The target is the RNA polymerase sigma-24 subunit, ECF subfamily, from Bacillota.

Target sequence: MEQLVKQAKQGDKNSFTEIVLKIKDEAYKVAYCYLQNEQDSMDAVCSAVEKALLNIEQLKKPQYFKTWFIRITINESQKILRKNNKVINMDEEMQGAVTETHTEKQLDREDNIDLNNSLKDLHPQDRLIIHLKYYMGYTLDEIAGLVNLPEGTVRTRLYKNLKILRKKLEIKEVYNSG

Starting minibinder sequence: NNLSEVAQVVVLMLAAARYRRAGGSVENDPDRLFRLFRVSYYFFRGTDPDEEGENMVSEEELLRAFRNAFRRLFDRAQ

None of these binders has been made or assayed, so every structure and binding effect described here is a prediction.

The first variant changes binder A17->H, and predicted affinity is lower. In the starting design, A17 lies on helix 1 against target C46 and E50. With histidine there, the binder has no reliable placement, perhaps because the ring needs more room than this close approach allows. The starting design remains the baseline.

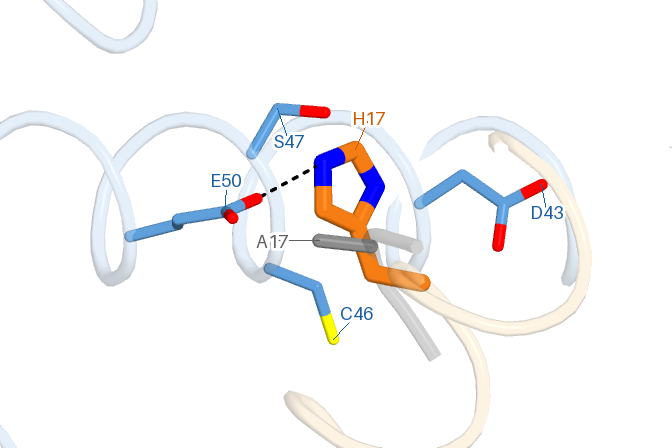
Binder A17->H, with the old side chain in gray, the new one in orange and target D43, C46, S47 and E50 in blue. Only one of the repeated predictions is pictured each time, with dashes for its possible hydrogen bonds; only those that persist from model to model count as bonds in the text.

Together, L14->K and L73->M are computed to be strongly unfavorable. Binder L14 rests on target V49, E50 and L53, while L73, on helix 3, meets target M42. The variant's binding geometry is uncertain. Burying a lysine charge could be costly, but its effect cannot be separated from that of the methionine. Both leucines stay.

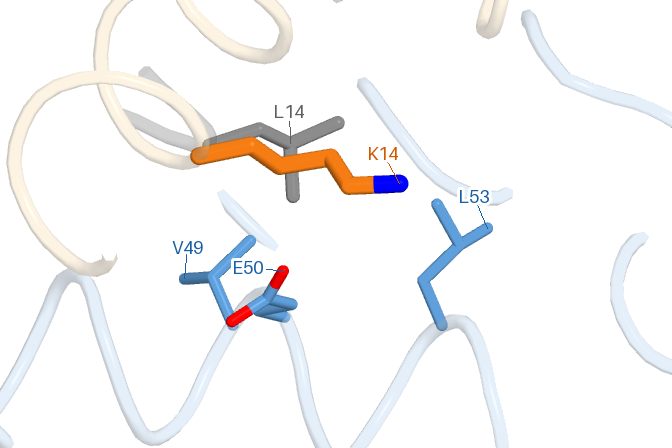
Binder L14->K, overlaid on the baseline pose, with target V49, E50 and L53.

Pairing V10->S with R18->N is predicted to destabilize the complex greatly. In the baseline, binder V10 covers target F16, T17 and V20, and binder R18 forms a salt bridge with target E50. No dependable pose emerges for the variant. Serine may be too small and polar for that patch, and asparagine lacks arginine's charge, so either could contribute. Neither is kept.

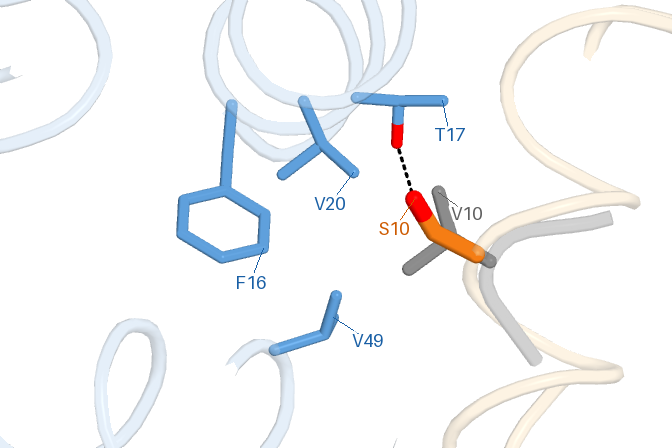
Binder V10->S beside target F16, T17, V20 and V49.

With R18->N and F44->E, predicted affinity is far lower. This variant also removes the charge paired with target E50, and it replaces a helix 2 ring that lies against target K13 and L53. Glutamate is probably a poor substitute on that nonpolar contact, although the paired changes and an unresolved pose leave the cause open. The baseline holds.

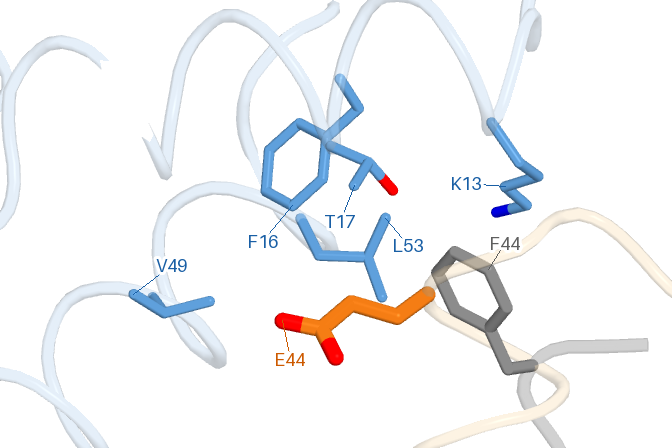
Binder F44->E, superimposed on the baseline pose, with target K13, F16, T17, V49 and L53.

The change A16->T is computed to be strongly favorable. Both alanine and threonine at this helix 1 position sit against target C46. The extra methyl and hydroxyl groups may fill the space more closely, but the unchanged contact does not explain so large an effect. This variant becomes the baseline.

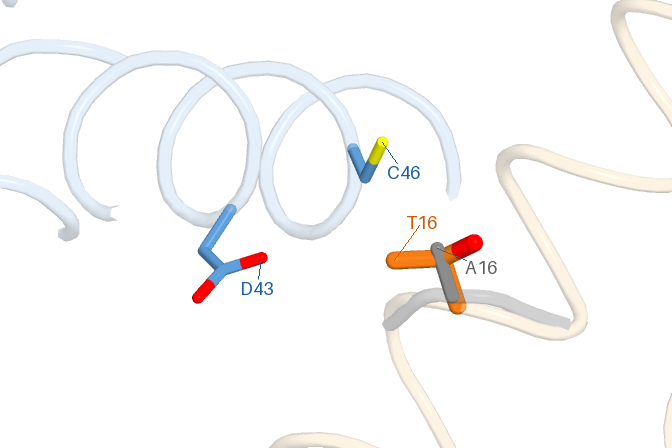
Binder A16->T near target D43 and C46.

Combining R18->G and F44->D gives a much lower predicted affinity. In the new baseline, binder R18 pairs with target E50, and binder F44 touches target K13, F16 and L53. The variant cannot be positioned with confidence. Aspartate offers little of the ring's nonpolar surface, and glycine could loosen helix 1, so there are plausible costs at both sites. Both changes are dropped.

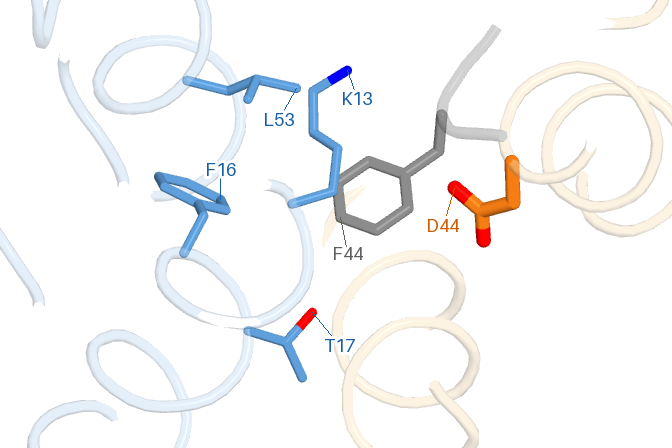
Binder F44->D, placed on the baseline pose, with target K13, F16, T17 and L53.

Predicted affinity is about the same after E27->S and R32->E. The binder loop gives up the hydrogen bond from E27 to target Q39, while position 32, on helix 2, has no lasting contact with the target in either form. Elsewhere, binder R20 gains a salt bridge to target D40, which may offset the loss. The baseline is unchanged.

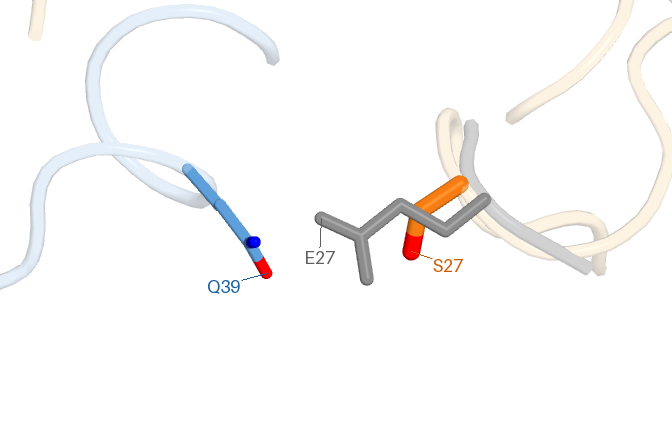
Binder E27->S next to target Q39.

On its own, L14->Y is predicted to destabilize the complex severely. Tyrosine still meets target E50 and L53 but no longer V49. Other contacts shift: binder V6 leaves target T17, binder V10 trades target F16 for L21, and binder F43 settles against target K13. The pattern suggests that the bulky ring displaces helix 1. L14 is retained.

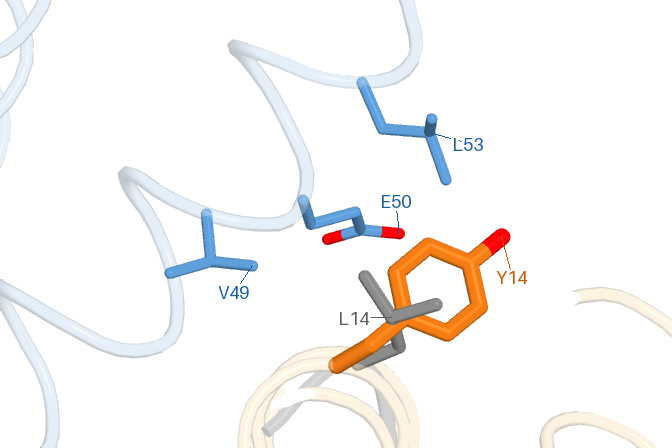
Binder L14->Y among target V49, E50 and L53.

The change R21->K is computed to be unfavorable. Either side chain reaches from helix 1 to form a salt bridge with target E50, so the contacts alone do not account for the difference. Arginine's broad guanidinium group may offer better hydrogen-bond geometry than lysine's amine. The baseline keeps R21.

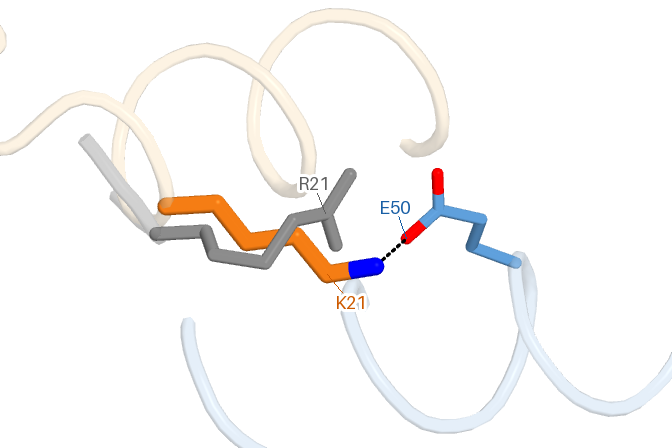
Binder R21->K with target E50.

Predicted affinity is higher with A7->Q. Alanine on helix 1 only grazes target T17, whereas glutamine lies against it and forms a hydrogen bond with target N14. A longer side chain ending in an amide appears to suit these polar neighbors. Q7 joins T16 in the baseline.

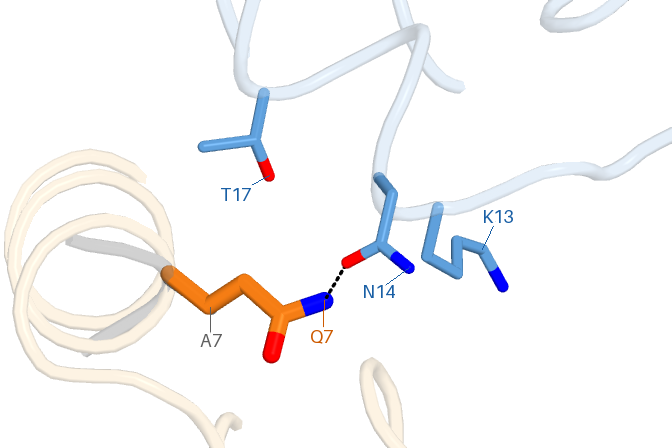
Binder A7->Q beside target K13, N14 and T17.

Made together, F43->R and D75->P are predicted to stabilize the complex. Binder F43 brushes target K13, L53 and L54, and arginine keeps only the faint contact with K13. Loop position 75 has no persistent partner on the target before or after, and binder F44 loses its contact with target L53. These contacts do not explain the gain. Arginine may suit an exposed site, or proline may stiffen the loop, but neither is isolated. Both are carried forward.

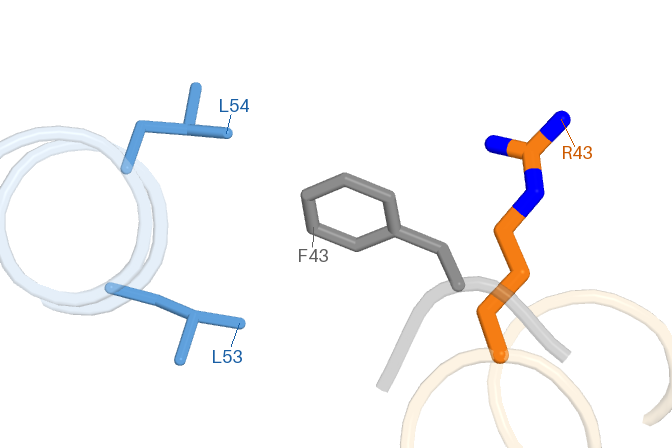
Binder F43->R near target L53 and L54.

The change R18->A is computed to be roughly neutral. In this baseline, binder R18 has only a glancing contact with target E50, and alanine does much the same. With the earlier salt bridge already absent, there seems to be little to lose. The change is not adopted.

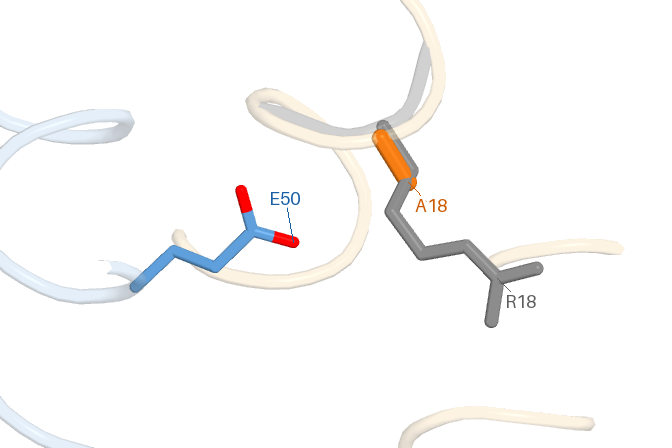
Binder R18->A beside target E50.

For V6->D, predicted affinity is higher. Valine, near the start of helix 1, contacts target T17 and L21, while aspartate keeps only L21. Binder V10 now reaches target L21 too, and binder R76 gains a salt bridge with target E38. The benefit may come from a small adjustment in how the binder sits, since aspartate gains no partner of its own. D6 enters the baseline.

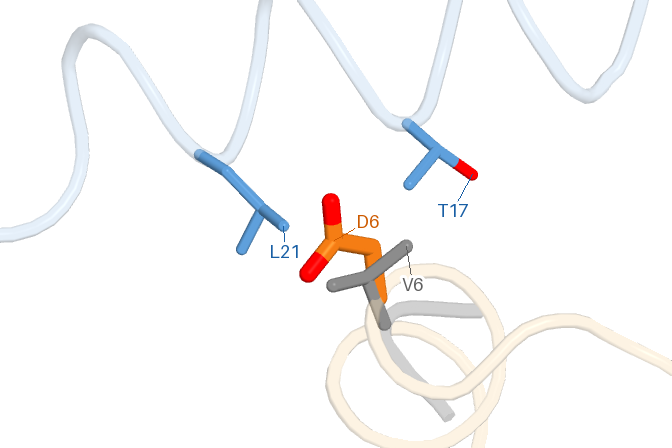
Binder V6->D with target T17 and L21.

Repeated on the baseline containing D6, R18->A leaves predicted affinity essentially unchanged. Arginine and alanine again just skim target E50, suggesting that the charge at binder position 18 adds little here. The baseline stays as it is.

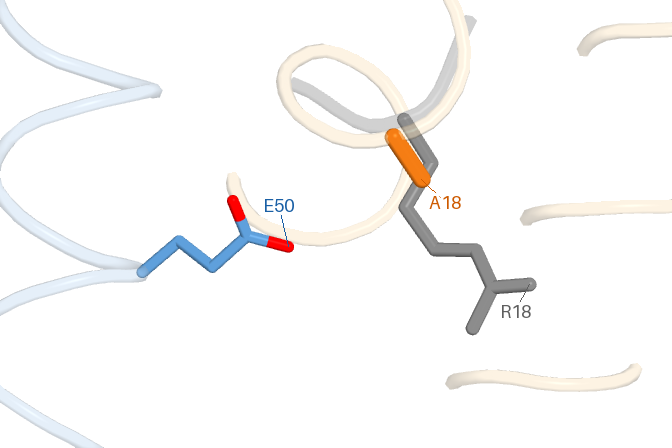
Binder R18->A near target E50.

The change L14->I has no appreciable effect on predicted affinity. Isoleucine keeps the contact with target E50 but loses V49 and L53. Meanwhile, binder A17 reaches target S47, binder R18 recovers its salt bridge to target E50, and binder F44 returns to target L53. These gains may compensate, helped by a replacement of the same size and nonpolar character. The baseline keeps leucine.

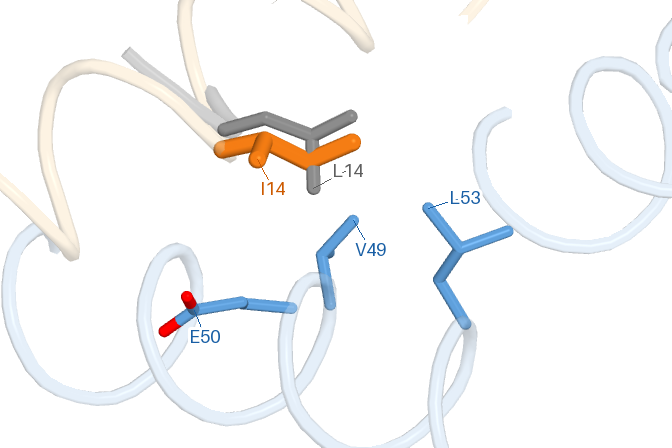
Binder L14->I among target V49, E50 and L53.

The combination of R18->A and Y19->L is computed to be favorable. Binder position 18 loses its marginal contact with target E50, and position 19 makes no sustained contact as either tyrosine or leucine. Elsewhere, binder R20 comes to rest on target I80, and binder V26 on target Q39. Since R18->A alone is neutral on this baseline, Y19->L probably matters, by itself or with the alanine, perhaps by altering how helix 1 sits. Both changes are kept.

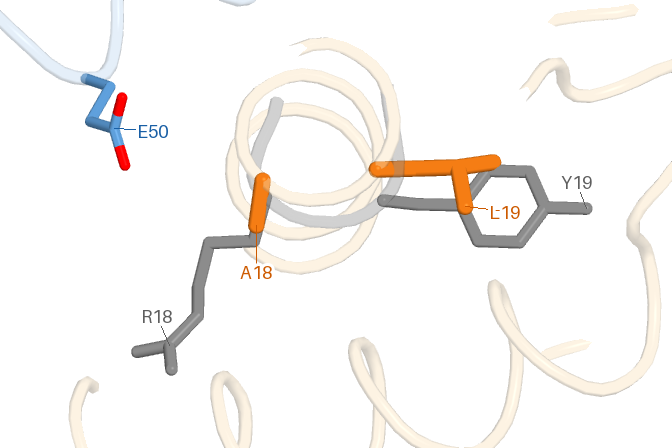
Binder R18->A and Y19->L with target E50.

This variant is the best of the series, with a confidently modelled interface and a far higher predicted affinity than the starting design. It carries V6->D, A7->Q, A16->T, R18->A, Y19->L, F43->R and D75->P.

Final sequence: NNLSEDQQVVVLMLATAALRRAGGSVENDPDRLFRLFRVSYYRFRGTDPDEEGENMVSEEELLRAFRNAFRRLFPRAQ

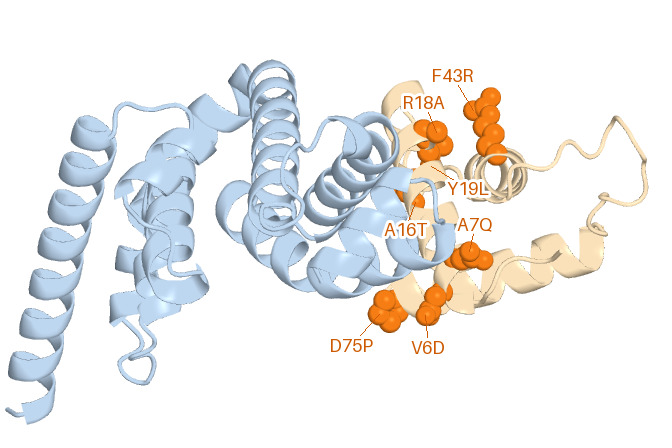
The whole final complex, with the target in pale blue, the binder in pale orange and the side chains that differ from the start as orange spheres.

Against this target, the predictions favor a helix with a closely fitting, largely nonpolar face. Binder V10 covers target F16, T17, V20 and L21, with binder V9 also on L21. Binder M13 spans target K24, C46 and V49, and L14 meets target V49, E50 and L53. Position 14 accepts leucine or isoleucine. Beside target C46, small side chains are favored, with threonine over alanine at binder position 16 and alanine over histidine at 17. Beyond this helix, binder F44 lies against target K13 and makes a backbone hydrogen bond with it, while binder L73 and F74 cover target M42. Positions 9, 13 and 74 are never varied, so their preferences are inferred from contacts alone.

Around that face, the predictions favor polar side chains: glutamine at binder position 7 for target N14, and arginine over lysine at 21 for target E50. Binder R20, also unvaried, pairs with target D40 and D43. Aspartate is preferred to valine at binder position 6, while position 18 can do without its charge in the later baselines. Binder R43 with P75, and A18 with L19, are supported only as pairs.

The predictions argue against bulky rings at binder positions 14 and 17. They also disfavor variants that put polar or charged side chains in place of binder V10, L14 or F44, although that evidence comes entirely from combined changes.